# Tuning a minibinder against histidinol-phosphate aminotransferase

The target is histidinol-phosphate aminotransferase from Alphaproteobacteria.

Target sequence: MSLPQPRPGVLTLKPYVATHGKTTQQRVIKLSANEGALGPSPKAVEAYKAMAGNLHRYPEGGSGTLAHAIAKKHGLDEARVICGNGSDELIEVIVKAFAGVGDEVIYTQYGFRMFPITTQSLGATPVMAPEKDFKVDIDAILEKVTERTRIVFLANPNNPTGSYNSIEEIRSLHARLPENIVLVLDAAYAEFVSKNDYSAGIDIVEGAQNVIMLRTFSKLYALAGLRLGWCYGSAYLIDILNRVRGPFNVNLAAQAAGIAALEDTAFQEKARAHNEKMVPWTLDAFARLGLECVPTVANFFLVRFPSDPAKNADAALAFMNSRGILVREMRSYNLPDYLRFSVGTEEEMKIVVDTLAEFLT

Starting minibinder, 79 residues: FDFDEDVDGMDPEELHALTKRAAKELRRRLKRAKKRDEDFEDRLIRLERLLKFFKRFPAGDITPDKAEEIRRQLRVIFR

This is the structural model for those sequences.
């Protein structure tokens, strides 16, 4: 056989498939991908549209104007910011730069599926650290560290569980990791969190040579369709990542929309306030239906369904899909009794509660 | 808008008081302004977000890491 052979381990990967349900209903309520409930800033939409006449031009290489806007908003050194075609690309760039055949990359049990998938596709070995009670377990991560470990990925807040680790826990992990290991703090949901003991990791990055914080425009900013993310790291790490990333990796319209979204402070507050209102409202409404929800600091939450086949998670998913409501199955995370619900608009969540009440009757 | 204050070394109670003073001053300037000032409006929204945080977490409960985060935010707002 003379066919081109892939890298070892590629053929054991399954194609990535978003496993949200399908519906033929005319009205569709999509709560399956943790998308921003209120849509994007009107300023971002306007900036996006303004690029329509310029699509024949390459964007600014290195996304310098967007990196400047990010740094200005967060009080950062713009030379230490890299933008990406979503944070997914930045995960790939980090693994490409720091891990290969014979190297290990630690991820957590219920963490983001792209951590192990990307690792394996690039020839490194993904190593799973167990979580405890739907929360990332720092000691379990440290128990998995070996001389082959090159990267630790930690989502904080964690998706799909909605839990978080305190800044004290993260500092403890970092202090106990060997300095040659890159700690990647994926803080995609940071903008939703209002906790005294939470930090996305900026100050840890400032004081370290081996820490990267990842962020996205996909969630609070509701720009998921533009594939826009960023990271912040030491000057040393950022220099290395700039050697690996594509030269025009962020498209022109995404850069313009991202800058405008960062400037729309009123929209950002509106999106945060909406989530702060709707999370407790929704969890209380689900509890009144007898459904157990996992506490969350993000814009999504896990819901446990009964084991009764007529009312279990699979039956609930099918019923809601028949009513035009799409939520995320959790069987692929080995949580077959759970579904993950994103927080939608107030009207959408009321329809969801009414639909679940009908289902459970 | 220029709050020429060195936030470095301020404890959480001092940060809270500074945030209150800055928000009060911006509200006063915006009320008296003849033209809309989007920059001052944006700064006020950020200060009010911080004041909302201080309502939830009394200054005595704010961790050193969170205090540094608040200082960073105030530096950006006052720039």
């Amino acid at each position: 056989m003379s066919l081109p052979q892939p890298r070892p381990g590629v053929l054991t990967l399954k194609p990535y498939v978003a496993t949200h349900g399908k519906t033929t209903q005319q009205r569709v309520i999509k709560l399956s991908a943790n998308e921003g409930a209120l849509g994007p800033s009107p300023k971002a939409v306007e900036a996006y549209k303004a690029m329509a006449g310029n699509l024949h031009r390459y964007p600014e290489g290195g996304s310098g104007t967007l990196a400047h806007a990010i740094a200005k908003k967060h009080g950062l050194d713009e030379a230490r910011v890299i933008c990406g075609n979503g944070s997914d690309e930045l995960i790939e760039v980090i693994v490409k730069a720091f891990a290969g055949v014979g190297d290990e990359v630690i991820y957590t049990q219920y963490g983001f599926r792209m951590f192990p998938i990307t690792t394996q596709s690039l020839g490194a070995t993904p190593v799973m650290a167990p979580e405890k009670d739907f929360k990332v377990d720092i000691d379990a991560i440290l128990e998995k560290v070996t001389e082959r470990t090159r990267i630790v990925f930690l989502a904080n807040p964690n998706n799909p569980t909605g839990s978080y680790n305190s800044i004290e826990e993260i500092r403890s992990l970092h202090a106990r990791l060997p300095e040659n290991i890159v700690l990647v703090l994926d803080a995609a949901y940071a903008e939703f969190v209002s906790k005294n003991d939470y930090s996305a990791g900026i100050d840890i990055v400032e004081g370290a040579q081996n820490v990267i914080m990842l962020r996205t425009f996909s969630k609070l900013y509701a720009l998921a369709g533009l594939r826009l993310g960023w990271c912040y790291g030491s000057a040393y790490l950022i220099d290395i990542l700039n050697r690996v990333r594509g030269p025009f990796n962020v498209n022109l319209a995404a850069q313009a929309a991202g800058i405008a979204a960062l400037e729309d402070t009123a929209f950002q507050e509106k999106a945060r306030a909406h989530n702060e209102k709707m999370v407790p409202w929704t969890l209380d409404a689900f509890a009144r239906l007898g459904l157990e929800c996992v506490p969350t600091v993000a814009n999504f939450f896990l819901v446990r369904f009964p084991s009764d086949p007529a009312k279990n998670a699979d039956a609930a998913l099918a019923f809601m899909n028949s009513r035009g409501i799409l939520v995320r199955e959790m069987r692929s995370y080995n949580l077959p009794d759970y579904l993950r619900f994103s927080v939608g608009t107030e009207e959408e969540m009321k329809i969801v509660v009414d639909t679940l009440a009908e289902f459970l009757t | 808008f220029d709050f020429d204050e060195d936030v470095d070394g301020m404890d959480p109670e001092e940060l809270h008081a500074l945030t209150k003073r800055a928000a009060k001053e911006l509200r006063r300037r915006l009320k008296r302004a003849k033209k809309r000032d989007e920059d001052f409006e944006d700064r006020l929204i950020r200060l009010e977000r911080l004041l909302k945080f201080f309502k939830r977490f009394p200054a005595g409960d704010i961790t050193p890491d969170k205090a540094e985060e608040i200082r960073r935010q105030l530096r950006v707002i006052f720039r």

All structures and binding effects described here come from computation, not from measurement.

## Binder helix 2 and the loop after it

Binder R56, in helix 2, hydrogen-bonds to target S194, while binder F57, in the following loop, rests against target K195 and N196. How should R56K/F57N rank against the starting design in binding the target?

Result: About level in the prediction, so the starting design remains the current lead. K56 has no lasting partner, and N57 touches target N196 but not K195. The lost contacts appear dispensable in this pairing, though one mutation could be offsetting the other.

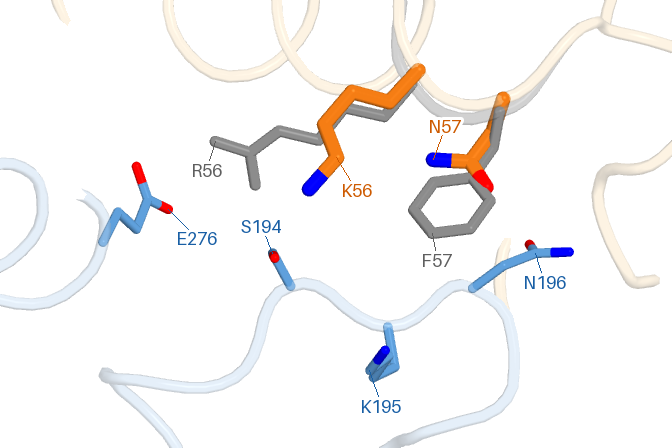
R56K/F57N near target S194, K195 and N196, with old side chains in gray, new ones in orange and target residues in blue. Throughout, dashed lines are the polar contacts of just the one model drawn; only those that persist from model to model count as bonds in the text.

Binder K52, in helix 2, forms a salt bridge with target E276. If we introduce K52N, should we expect the binder to improve?

Result: No, expect no meaningful change, and the current lead stays. The shorter, neutral asparagine makes no steady contact with the target, which suggests that this salt bridge adds little.

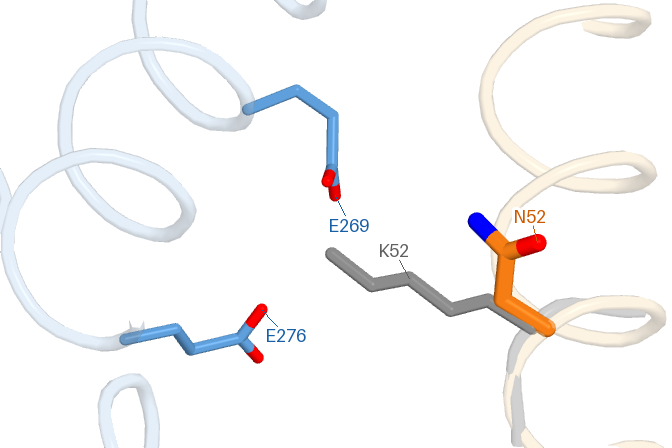
K52N beside target E269 and E276.

## Binder helix 3 and the N-terminal loop

Binder R72, in helix 3, forms salt bridges with target D203 and E206, lies against I202 and hydrogen-bonds to the backbone of G75. How does R72Y alter the way the binder recognises the target?

Result: Predicted recognition worsens sharply. Tyrosine sits against target G75 and hydrogen-bonds to the backbone there and at H74, but the salt bridges and I202 contact vanish. Binder R46 also loses its packing against target T265. Backbone hydrogen bonds probably cannot replace a positive charge at this acidic patch.

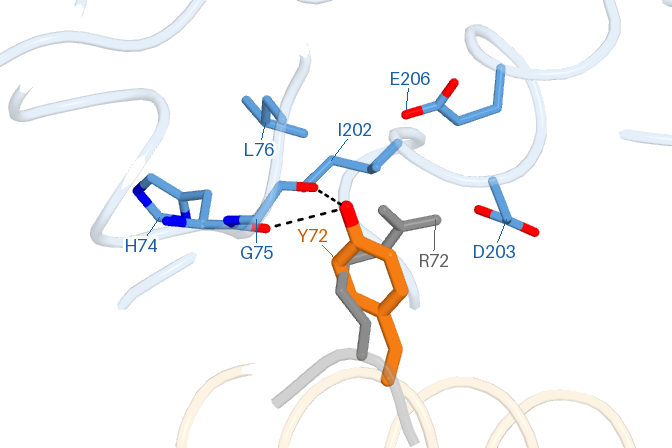
R72Y among target H74, G75, I202, D203 and E206.

Binder D2 and G9 lie in the N-terminal loop, and neither keeps in contact with the target. Where should D2S/G9D rank against the current lead?

Result: Above it in predicted binding, so this candidate becomes the current lead and both mutations are carried forward. S2 and D9 make no steady target contact either. The contacts do not explain the gain, and neither mutation can be credited alone.

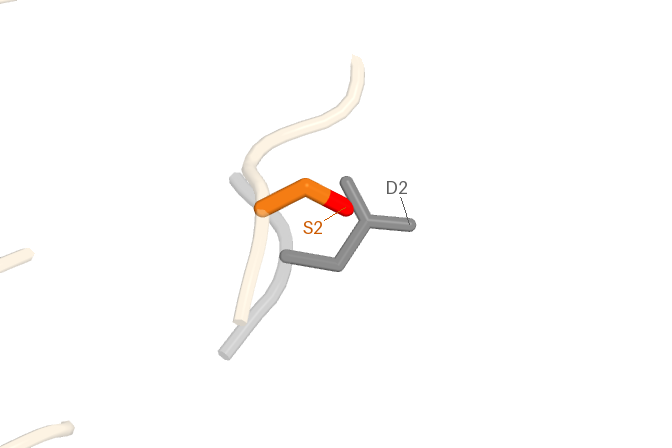
D2S, with no target residue close enough to be drawn.

## The target loop around N196 and the helix around E269

Binder F53, in helix 2, lays its ring against target N196. Would F53G be expected to improve the binder?

Result: No, expect a steep decline. Glycine loses touch with the target, although binder F57 gains a contact with target S194. Removing the ring probably leaves a gap, and flexible glycine may also destabilise the helix.

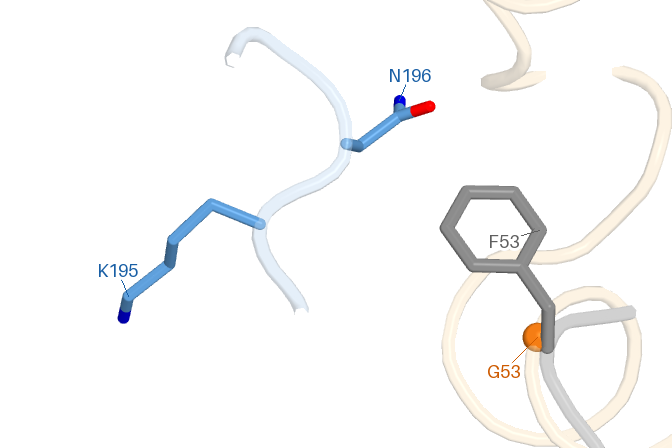
F53G next to target K195 and N196.

Binder R49, in helix 2, forms salt bridges with target E269 and E276 while lying against the similarly charged R272. Binder E69, in helix 3, only grazes target Y198, S199 and D203. What does R49N/E69N do to recognition?

Result: Recognition is predicted to be far worse. The candidate cannot be placed reliably on the target, so its new contacts are unknown. Losing the arginine's salt bridges is a plausible cause, but E69N may contribute.

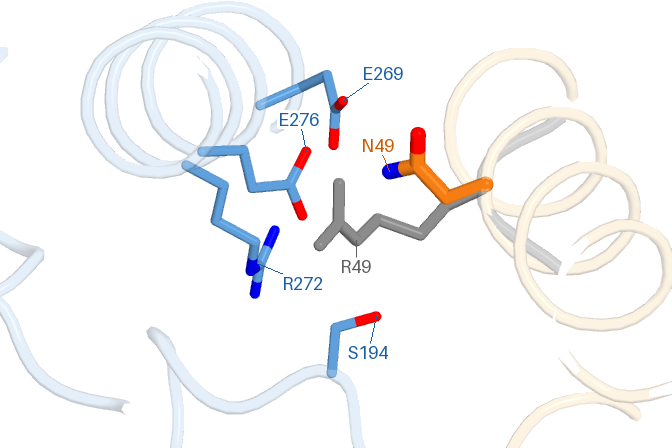
R49N, overlaid on the earlier design's pose, near target E269, R272 and E276.

Binder K66, in helix 3, leans on target N196 and hydrogen-bonds to the backbone of Y198. How should K66R rank against the current lead?

Result: Far below it in predicted binding, with no dependable bound structure. Arginine keeps the positive charge, so charge alone is not enough. Its broad, flat tip may not fit where lysine's compact amino group meets the target backbone.

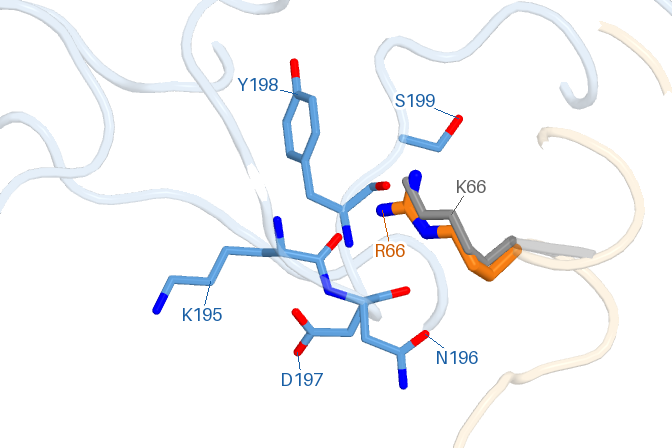
K66R, superimposed on the earlier design's pose, with target N196, D197 and Y198.

The next candidate changes both binder K66, with its contacts to target N196 and Y198, and binder E69, which brushes target Y198, S199 and D203. Should we expect an improvement from K66E/E69D?

Result: No, a large decline is expected, and the binding arrangement is uncertain. Glutamate reverses the charge and cannot donate lysine's hydrogen bond. That could account for the drop, although the effect of E69D is not separated out.

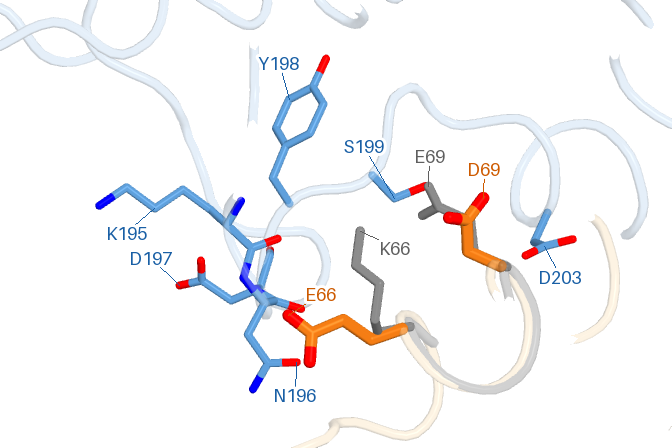
K66E/E69D, placed in the earlier design's pose, near target N196, Y198, S199 and D203.

Back in the loop after helix 2, binder F57 covers target K195 and N196. How does F57L change recognition of the target?

Result: Modelled recognition worsens greatly. Leucine still touches target N196 but loses K195, and binder R72 loses its hydrogen bond to target G75 and its salt bridge with E206. The binder may be seated differently. A simple need for the ring does not explain this, since R56K/F57N also removes it and ranks level with the starting design.

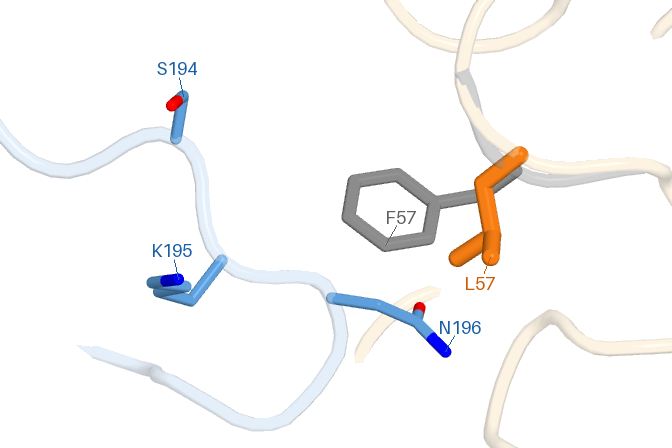
F57L beside target S194, K195 and N196.

Binder D42, in helix 2, sits against target T265, while binder K66 engages target N196 and Y198. Where does D42L/K66S stand relative to the current lead?

Result: Far below it in the prediction, and no trustworthy complex emerges. Serine is probably too short to reach the target backbone as lysine does, but placing hydrophobic leucine by a polar surface may also carry a cost.

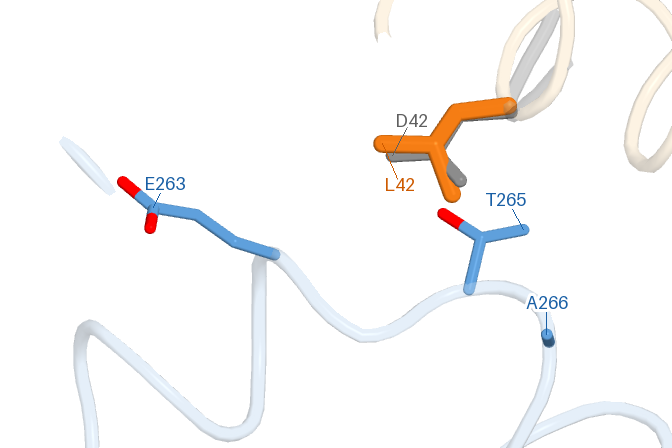
D42L, overlaid on the earlier design's pose, with target E263, T265 and A266.

Binder D61, in the loop before helix 3, uses its backbone to hydrogen-bond to target N196, which binder K66 also touches. If we introduce D61H/K66S, should the binder improve?

Result: No, expect a severe decline, with no reliable placement from which to read contacts. Histidine could in principle keep a backbone hydrogen bond, so suspicion falls on the loss of lysine, though this pair cannot establish that.

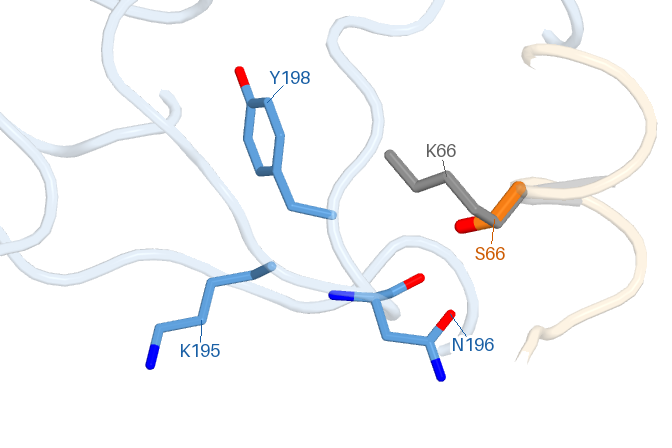
K66S, set in the earlier design's pose, beside target K195, N196 and Y198.

Binder R49 pairs with target E269 and E276, and binder K66 reaches the backbone of target Y198. How does R49Q/K66E affect recognition?

Result: Computed recognition is much worse, and the bound position is unresolved. One positive charge is removed and another reversed, which plausibly disturbs contacts with the target's helix and loop together. Their shares of the loss are unknown.

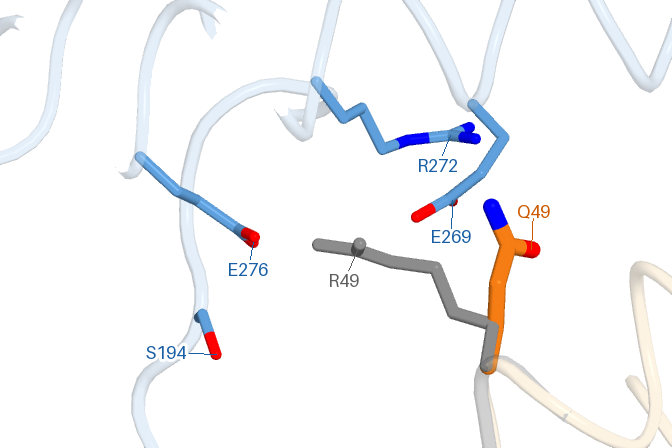
R49Q, superimposed on the earlier design's pose, near target E269, R272 and E276.

F57M replaces the binder ring that lies against target K195 and N196 with a flexible hydrophobic chain. How should this candidate rank against the current lead?

Result: Far below it in predicted binding, without a convincing docked structure. As with leucine, hydrophobic character alone seems insufficient here. The contacts leave open why asparagine is tolerated alongside R56K.

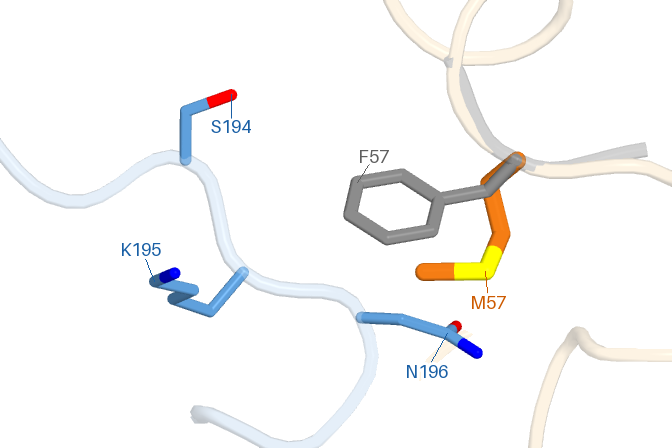
F57M, placed in the earlier design's pose, with target S194, K195 and N196.

## The target surfaces at T265 and N196

Binder D42 rests on target T265, and D42E lengthens that side chain by one carbon while keeping its charge. Should we expect a better binder?

Result: No, expect a decline. Glutamate keeps the packing and adds hydrogen bonds to the side chain and backbone of target T265, but it also approaches the negative target D264. Binder E38 meanwhile loses its salt bridge with target K43. The repulsion and the lost bridge probably outweigh the new bonds.

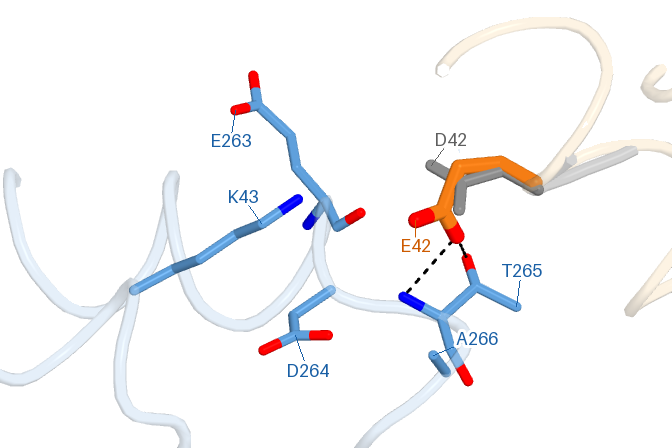
D42E among target K43, D264, T265 and A266.

D42S/K66T puts small hydroxyl side chains where binder D42 meets target T265 and binder K66 meets target N196 and Y198. How does this alter recognition?

Result: Predicted recognition falls steeply, and the complex is too uncertain to show new contacts. Threonine lacks lysine's reach and charge, and the drop matches those of the other candidates that replace K66. D42S may play a part as well.

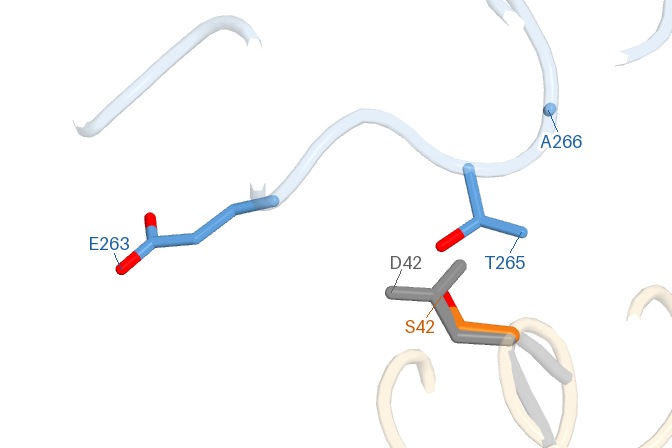
D42S, overlaid on the earlier design's pose, near target E263, T265 and A266.

In the current lead, binder T63, in the loop before helix 3, makes only glancing contact with target N196. How should T63L rank against that lead?

Result: Above it in predicted binding, and it becomes the current lead. L63 packs against target N196 and D197, and its backbone hydrogen-bonds to N196, as that of T63 does in the starting design. Binder F53 now touches target K195, binder K66 gains a hydrogen bond to that residue's backbone, and binder E68 is no longer close to the like charge of target D203. The larger side chain probably settles the binder more snugly against this loop.

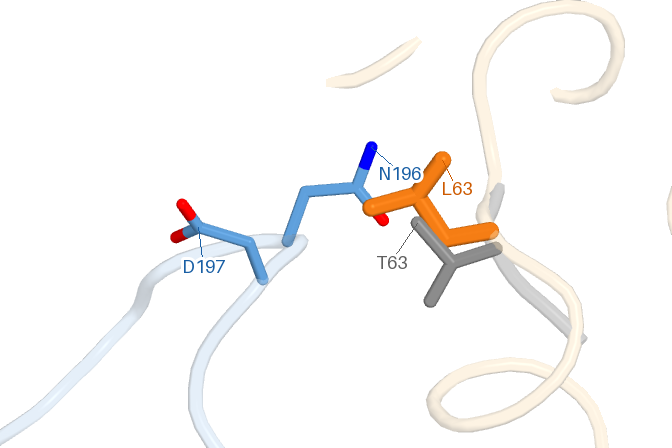
T63L against target N196 and D197.

## The whole interface

The best design carries D2S/G9D/T63L. It is predicted to bind better than the starting design, and its interface is modelled with confidence.

Final sequence: FSFDEDVDDMDPEELHALTKRAAKELRRRLKRAKKRDEDFEDRLIRLERLLKFFKRFPAGDILPDKAEEIRRQLRVIFR

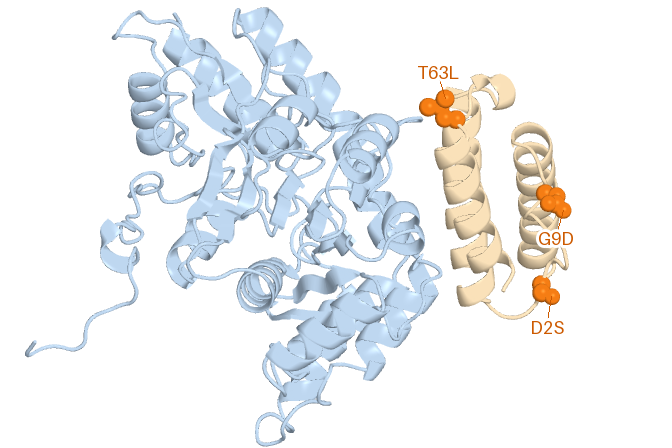
The final complex, with the target in pale blue, the binder in pale orange and the side chains changed by D2S/G9D/T63L as orange spheres.

The predictions favor a binder that fits closely around the target loop from K195 to Y198. That means lysine at binder position 66 to reach the target backbone, phenylalanine at 53 and 57 for packing, and leucine at 63 against target N196 and D197. They also favor arginine at binder position 72, facing target D203 and E206, and probably at 49, facing target E269, although R49 is changed only alongside other mutations. Binder S2 and D9 are worth keeping as a pair, despite having no steady target contact.

Binder K52N and the pair R56K/F57N are tolerated without predicted benefit. The predictions argue against replacing binder K66, even with arginine, and against glycine at 53, leucine or methionine at 57, and tyrosine at 72. At binder position 42 they prefer the short aspartate to glutamate, whose extra hydrogen bonds come with a negative charge close to target D264.